# Designing a minibinder along a strand of an oxidoreductase domain

A phenylalanine sits beside a proline in a loop of the target, a pyruvate/ketoisovalerate oxidoreductase catalytic domain-containing protein from Planctomycetota. That loop, a neighbouring strand and a helix make up the site for a 68-residue minibinder. Every structure and binding outcome here comes from computation, and none has been measured.

Target sequence: MVHKIVPVPEELRSKKIILAGEAGQGIKLMAHALANILAKLGKEISLNLVYDAAVRGGNIHAEIVYSDDPIDVPFFEEADIGLQLSKTPDPSIRAKLMLIESSACGAECKKCEIKCPASDRVPFEKLAIEQFNSPIFVNMIALGRLLSKIGINLEKVDFASEFPPQFFNENIKAIRYGYTYKD

Starting binder: MKKNEIFKYELKFKYKGGNYKEEDSYILYSKDVEYIKRIIENFLEYLEKTGISDDDMEEFEIKFEIIL

The two are predicted to dock like this:
């Protein structure tokens, strides 16, 4: 055996991101947009779309690793930052910081078995409805919040190739809204 | 060259029936055209760790394109 699988150590300057939600919440679109944004900023990227969670209630998740260096080990058991848009979050998904839909698990989330060192609860669905008159923008508001949390300079982001012409301007506005959202 | 090229790879792995998942899909962006072999080898080793061997793999597909 020439090489072992090596977990990505913290000193290798990589970030591990997990995006999770229910079918129909645009998790695939959000994941593709994030990966392309990071790639155009010069990052090495691995995006893995996982569907096996859908059997247990329609949850879907995406695993993203990005780095300044080529990625030898594109998988992980715990993300650096996660985003869960589902109202019934998957407790097997672990992250050092979890961005969570605030209405999940009855908004108090005491019954949710998500165990992470830190959480950031945001009313993504309420904001999408109130600010954009539709829950379809939940994923883009959440993407904006995520970009802020990982320190991406939004002024350097190229949106042109990421969204279909329908809702293009609204998606960008939703991303900018989520990026600047104050609790 | 006037621009740095970004290589995009789409890897799809389909598994035989009876496994807990039907497929994995990876999208990789890299400036290093040679790294794809290394990542596939590492992924196959990871699958063994989770209980899926290469004998459980039914199909695998690679798509490649250059961005920028």
């Amino acid at each position: 055996m020439v090489h072992k699988i090596v977990p990505v150590p913290e000193e290798l300057r990589s970030k591990k991101i997990i995006l999770a939600g229910e079918a129909g919440q645009g998790i695939k679109l959000m994941a593709h947009a994030l990966a392309n944004i990071l790639a155009k900023l010069g990052k090495e990227i691995s995006l893995n779309l996982v569907y096996d969670a859908a059997v247990r209630g329609g949850n879907i998740h995406a695993e993203i690793v990005y780095s300044d260096d080529p990625i030898d080990v594109p998988f992980f058991e715990e993300a650096d930052i996660g985003l869960q848009l589902s109202k019934t979050p998957d407790p097997s998904i672990r992250a050092k910081l979890m961005l969570i839909e605030s209405s999940a698990c009855g908004a108090e989330c005491k019954k949710c078995e998500i165990k992470c060192p830190a959480s950031d609860r945001v009313p993504f669905e309420k904001l999408a409805i109130e600010q954009f008159n539709s829950p379809i923008f939940v994923n883009m508001i959440a993407l904006g919040r995520l970009l802020s949390k990982i320190g991406i300079n939004l002024e350097k982001v190229d949106f042109a190739s990421e969204f279909p012409p329908q809702f293009f301007n609204e998606n960008i506005k939703a991303i900018r809204y989520g990026y600047t959202y104050k609790d | 060259m006037k621009k740095n090229e970004i290589f995009k790879y789409e890897l799809k792995f389909k598994y035989k029936g009876g496994n807990y998942k039907e497929e994995d899909s990876y999208i990789l962006y890299s400036k290093d055209v040679e790294y794809i072999k290394r990542i596939i080898e590492n992924f196959l080793e990871y699958l063994e760790k989770t209980g899926i061997s290469d004998d459980d793999m039914e199909e695998f597909e690679i798509k490649f394109e250059i961005i920028l």

Each variant is built from, and compared with, the best design so far, called the parent. Substitutions are always in the binder, and target residues are marked as such.

## The binder's helix and the target's loop

Is Y35N predicted to strengthen or weaken binding? Prediction: strengthen it.

The starting binder has no reliable placement on the target. With asparagine at this helix position it settles, N35 resting against target P70 and hydrogen bonding to the backbone of target I71. A small amide may be easier to seat beside this loop than a bulky ring. This variant becomes the parent.

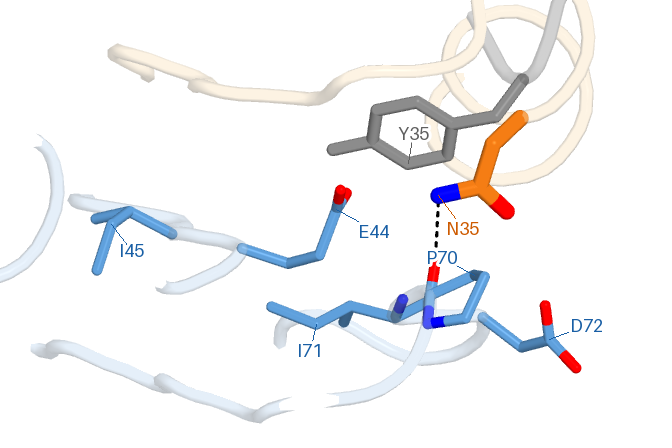
Y35N near target P70 and I71, with the old side chain gray, the new one orange and target residues blue. Here and below, any dashes link polar atoms that lie close in one sampled model; the text goes by what most predictions agree on, which may be fewer bonds.

Does D24Y+I27V+N42E help or hurt predicted binding? Prediction: it helps.

On the binder's second strand, D24 only grazes target N48, whereas Y24 lies against target V50. V27 keeps isoleucine's backbone bond and packing with target L47. In the helix, E42 gives up a hydrogen bond to the backbone of target D72. Meanwhile, E23 gains a backbone bond with target Y51, and Y26 engages target S46 and L47. Better strand pairing may outweigh the helix's losses, though no single substitution can claim the gain. All three carry forward.

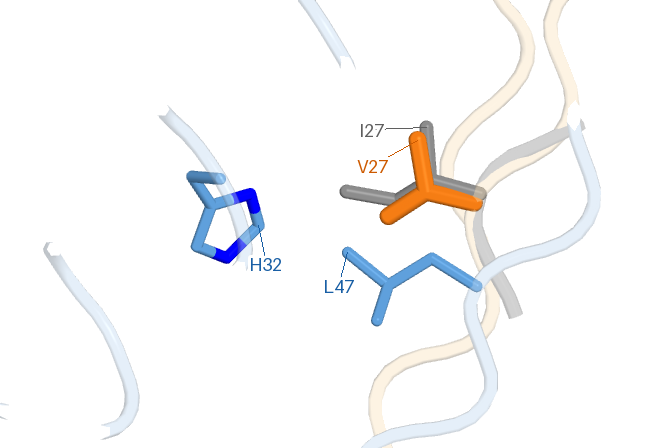
I27V beside target H32 and L47.

## The paired strands and their flanks

Is E23V better, worse or a tie? Prediction: worse.

Valine keeps glutamate's backbone bond with target Y51 and its packing against target Y51 and A53. Farther along, Y26 loses touch with target L47, but the local contacts do not explain the decline. E23 stays.

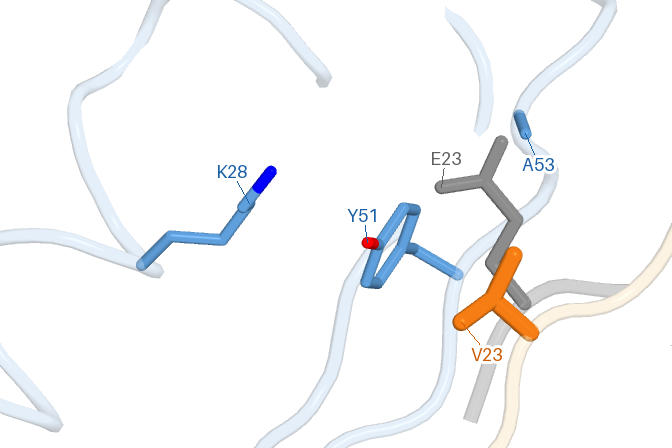
E23V among target K28, Y51 and A53.

Should we expect stronger or weaker binding from Y26K+F43W? Prediction: weaker.

K26 hydrogen bonds to target S46 and N48 but lacks tyrosine's packing against target L47. In the helix, F43 meets target F75, the loop's phenylalanine, while the larger W43 finds no lasting partner. Either loss of nonpolar contact could be responsible, and both substitutions are dropped.

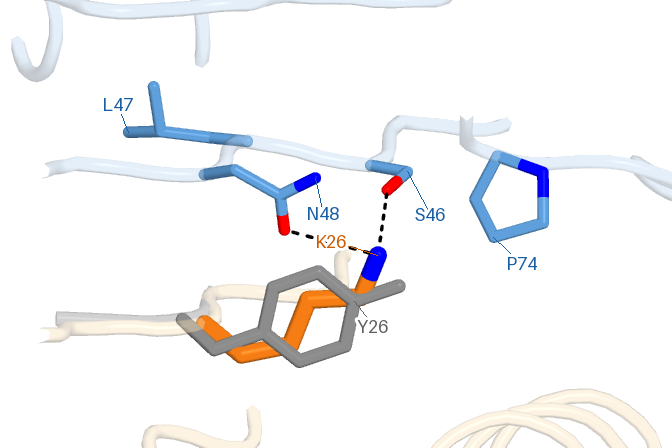
Y26K beside target S46, L47 and N48.

Does Y29I hurt or help modelled binding? Prediction: it hurts.

Y29 pairs with target I45 through its backbone while its ring reaches A35, N36 and A39 on the target's helix. Isoleucine holds on to target I45 and A39 but falls short of the others. Leaving that patch uncovered is the likely cost, and the parent stands.

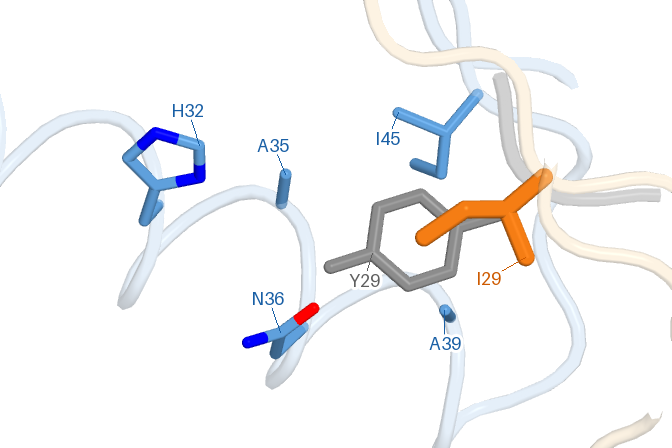
Y29I facing target A35, N36, A39 and I45.

Better, worse or a tie for Y29F+N35Q+R38K? Prediction: far worse.

The binder no longer settles into a dependable position. F29 removes the hydroxyl from the ring facing the target's helix, Q35 lengthens the side chain beside target P70, and K38 replaces an arginine that bonds to the backbone of target I71. Their effects cannot be separated, and none is kept.

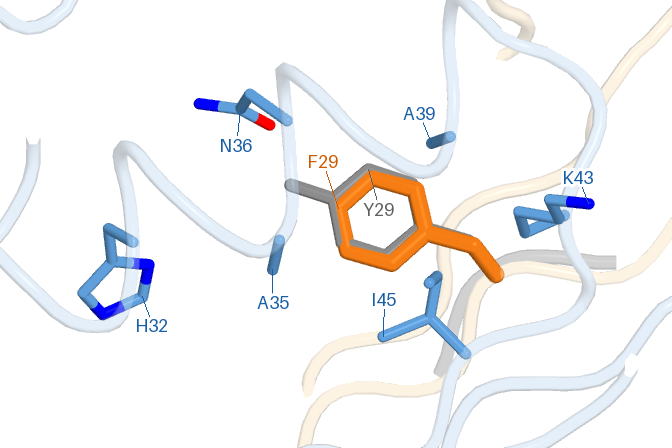
Y29F with target A35, N36, A39 and I45.

Is L28V+E42M predicted to strengthen or weaken binding? Prediction: strengthen it.

V28 gives up leucine's packing against target S46 and only brushes target I45. On the helix, E42 hardly meets the loop, whereas M42 nestles against target V73 and P74, and I39 regains contact with target I71. Flexible, nonpolar methionine plausibly suits this greasy patch, although V28 may contribute. Both enter the parent.

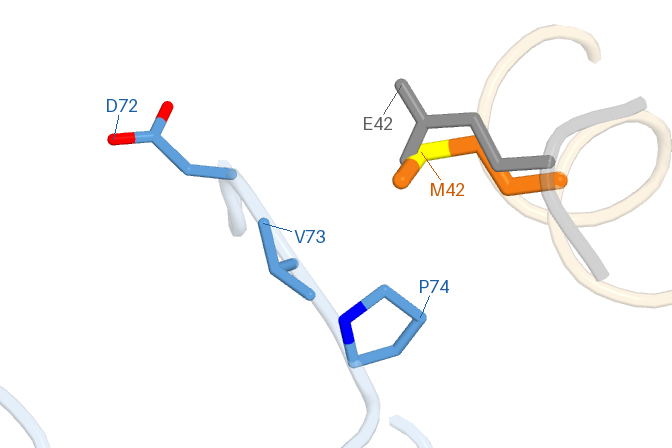
E42M beside target D72, V73 and P74.

Does Y29R+F43H help or hurt in the model? Prediction: it hurts badly.

Position 29 loses its backbone pairing with target I45, and the arginine instead engages target A39, G42 and E44. H43 fails to keep phenylalanine's contact with target F75, and Y26 lets go of target S46 and L47. More polar residues at these packing sites seem to shift the binder. Neither is retained.

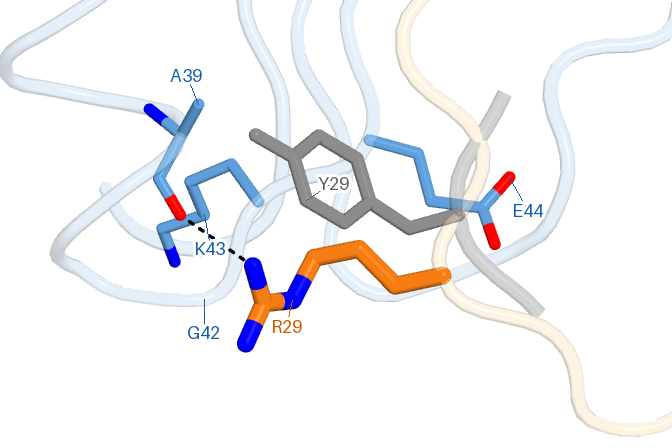
Y29R near target A39, G42 and E44, with the old binder laid onto the new pose.

How does K8L+G18F+Y26D rate: better, worse or a tie? Prediction: far worse.

No trustworthy complex emerges. K8 and G18 have no stable target contacts in the parent, while Y26 bonds to target S46 and lies across target L47 and N48. Replacing that ring with a short acid is the obvious suspect, but the other changes could disturb the binder's fold. The parent is unchanged.

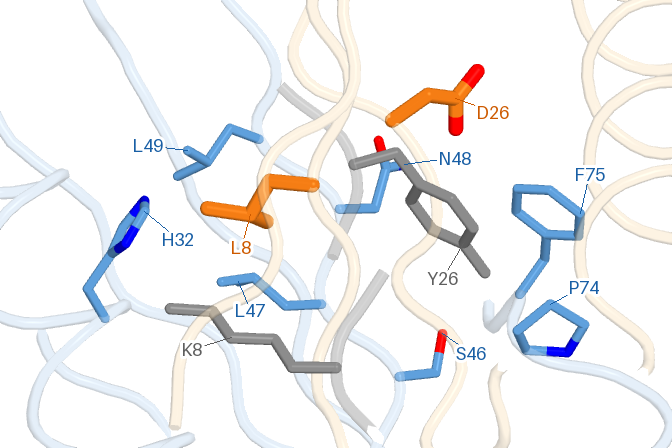
Y26D and K8L with target H32, S46, L47 and N48.

Is Y24A expected to strengthen or weaken binding? Prediction: neither, it stays about the same.

Y24 rests on target V50 and Y51, while alanine merely skims target L49. This ring's packing therefore appears dispensable, a reminder that a visible contact need not contribute much. With nothing gained, Y24 remains.

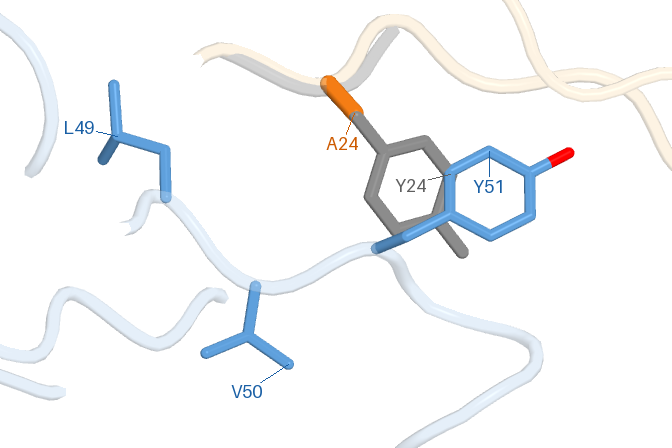
Y24A beside target L49, V50 and Y51.

## The target's helix and the surrounding contacts

Does Y29I+I39L+I67F hurt or help predicted binding? Prediction: it helps.

I29 again withdraws from target A35 and N36. This time, however, F67 on the third strand spreads over target N36, A39 and K40, where I67 reaches only target K40. L39 preserves the packing against target I71 and P74. K8 also gains a hydrogen bond to target N36, and K21 settles against target A53 and A54. Since Y29I alone is unfavourable in an earlier parent, its companions may compensate by covering the helix from another direction. All three are adopted.

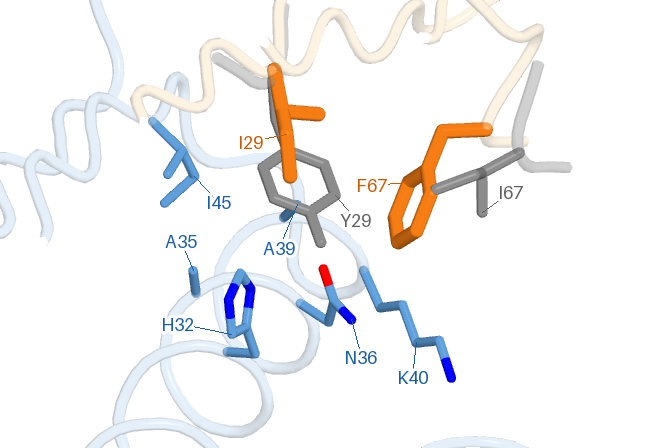
Y29I and I67F around target N36, A39, K40 and I45.

Is N19I+M42E better, worse or a tie? Prediction: a tie.

I19 loses a faint loop contact with target A54, E42 gives up methionine's packing against target V73 and P74, and K21 disengages from target A53 and A54. The contacts do not explain why this costs so little, and the result cautions against crediting methionine alone for the earlier gain. The parent keeps N19 and M42.

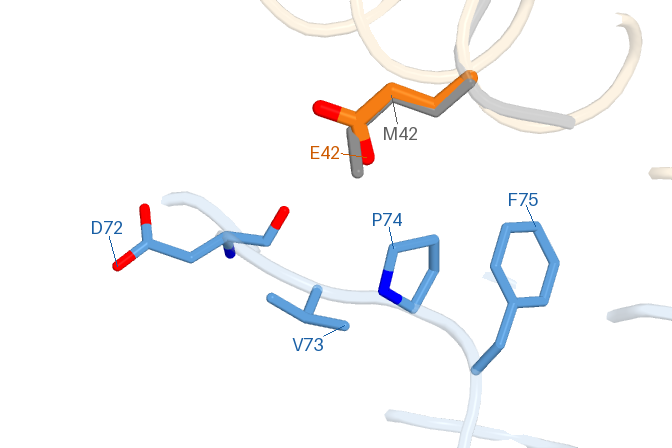
M42E near target D72, V73, P74 and F75.

Does V27G+N35Y strengthen or weaken computed binding? Prediction: it weakens it greatly.

G27 retains the backbone bond with target L47 but has no side chain to press against it, and glycine generally destabilizes strands. Y35 lies against target E44, P70 and I71 and bonds to the last one's backbone, yet K31 and R38 lose their bonds to target E44 and I71, respectively. A looser strand, a crowded loop or both could be at fault. Neither substitution survives.

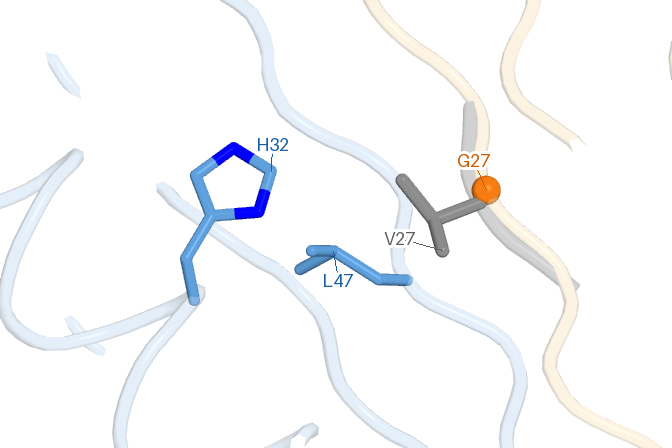
V27G beside target H32 and L47.

Better, worse or a tie for E10R+S30A? Prediction: far worse.

On the first strand, E10 lightly touches target H32, while R10 brings a positive charge close to target K28. A30 still meets target E44 but lacks the hydroxyl that lets serine hydrogen bond to it. Repulsion and the missing bond probably outweigh new contacts made by Y26 and Y46. E10 and S30 stay.

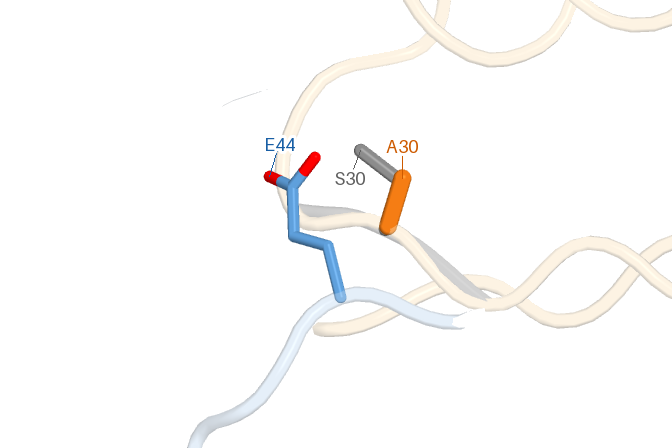
S30A next to target E44.

## The two ends of the target's strand

Does E23F+I29Y+N35H help or hurt modelled binding? Prediction: neither.

F23 reproduces glutamate's contacts with target Y51 and A53. Y29 reaches target A35 and hydrogen bonds to target N36, while H35 bonds to the backbone of target I71. But K8 and R38 lose their own bonds to target N36 and I71, so the changes look like an even exchange. The parent stands.

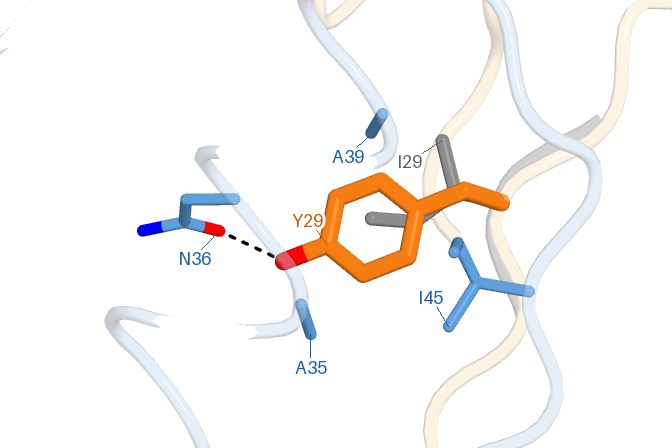
I29Y facing target A35, N36, A39 and I45.

Is K21R+E23L predicted to strengthen or weaken binding? Prediction: it stays about level.

K21 pairs with the backbone of target A53 and leans on target A53 and A54, whereas R21 only skirts them. L23 loses target A53 but keeps its backbone bond and packing with target Y51, which may be enough to hold this end. Neither is carried forward.

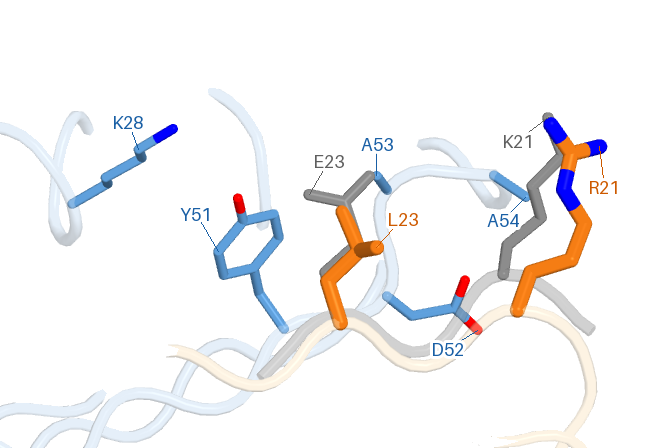
E23L and K21R along target Y51, D52, A53 and A54.

Is K21E+T50K better, worse or a tie? Prediction: better.

E21 keeps lysine's packing and extends the backbone pairing from target A53 to target A54. Helix position 50 has no persistent target contact as either threonine or lysine. The longer pairing is a plausible explanation, though an indirect effect of K50 remains possible. Both join the parent.

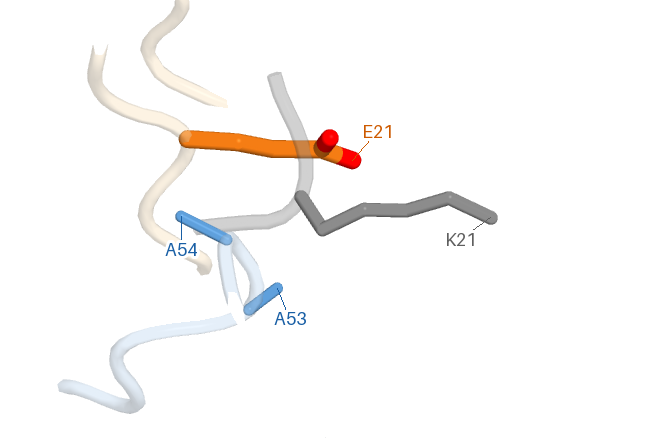
K21E beside target A53 and A54.

Does N35Q+R38K+F64L hurt or help predicted binding? Prediction: neither.

Q35 rests against target P70 as asparagine does, K38 loses arginine's bond to the backbone of target I71, and position 64 makes no steady contact either way. N35Q+R38K is tolerated here, which casts suspicion on Y29F in the earlier collapse, although the different parent and F64L prevent a firm conclusion. The parent is retained.

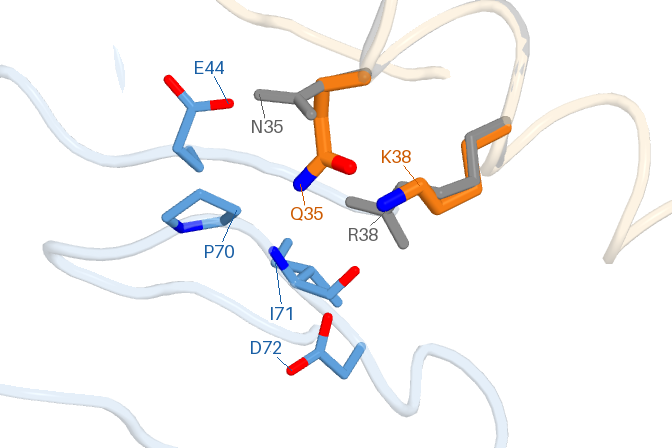
N35Q and R38K near target E44, P70, I71 and D72.

## The whole interface

The best design is the K21E+T50K variant, which differs from the start by K21E+D24Y+I27V+L28V+Y29I+Y35N+I39L+N42M+T50K+I67F. It is predicted to bind far better than the starting binder, with a confidently modelled interface.

Final binder: MKKNEIFKYELKFKYKGGNYEEEYSYVVISKDVENIKRLIEMFLEYLEKKGISDDDMEEFEIKFEIFL

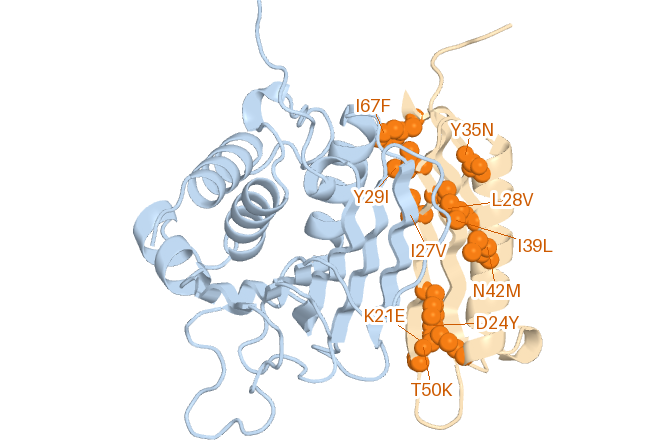
The final complex, with the target pale blue, the binder pale orange and side chains that differ from the start as orange spheres.

Above all, the predictions favor a binder strand, positions 21 to 31, that pairs its backbone along target E44 to A54. They favor tyrosine at 26 for combined packing and hydrogen bonding, a branched nonpolar residue at 27 against target L47, and serine at 30 for target E44. Glutamate suits 21 and 23, the latter forming a salt bridge with target K28 in the final model. Position 23 also accepts leucine or phenylalanine alongside other changes, and 24 can shrink to alanine.

Both flanks favor nonpolar cover. The target's helix takes an aromatic ring, either tyrosine at 29 or phenylalanine at 67 together with isoleucine at 29. The target's loop takes asparagine at 35, an aliphatic residue at 39, and the rings of F43 and Y46 against target F75, while 42 is more forgiving.

The predictions disfavor valine at 23 and trimming 29 without covering the helix another way. On evidence from combined substitutions, they also argue against a charged residue at 26, glycine at 27, arginine at 29, alanine at 30, a return to tyrosine at 35, tryptophan or histidine at 43, and a positive charge beside target K28.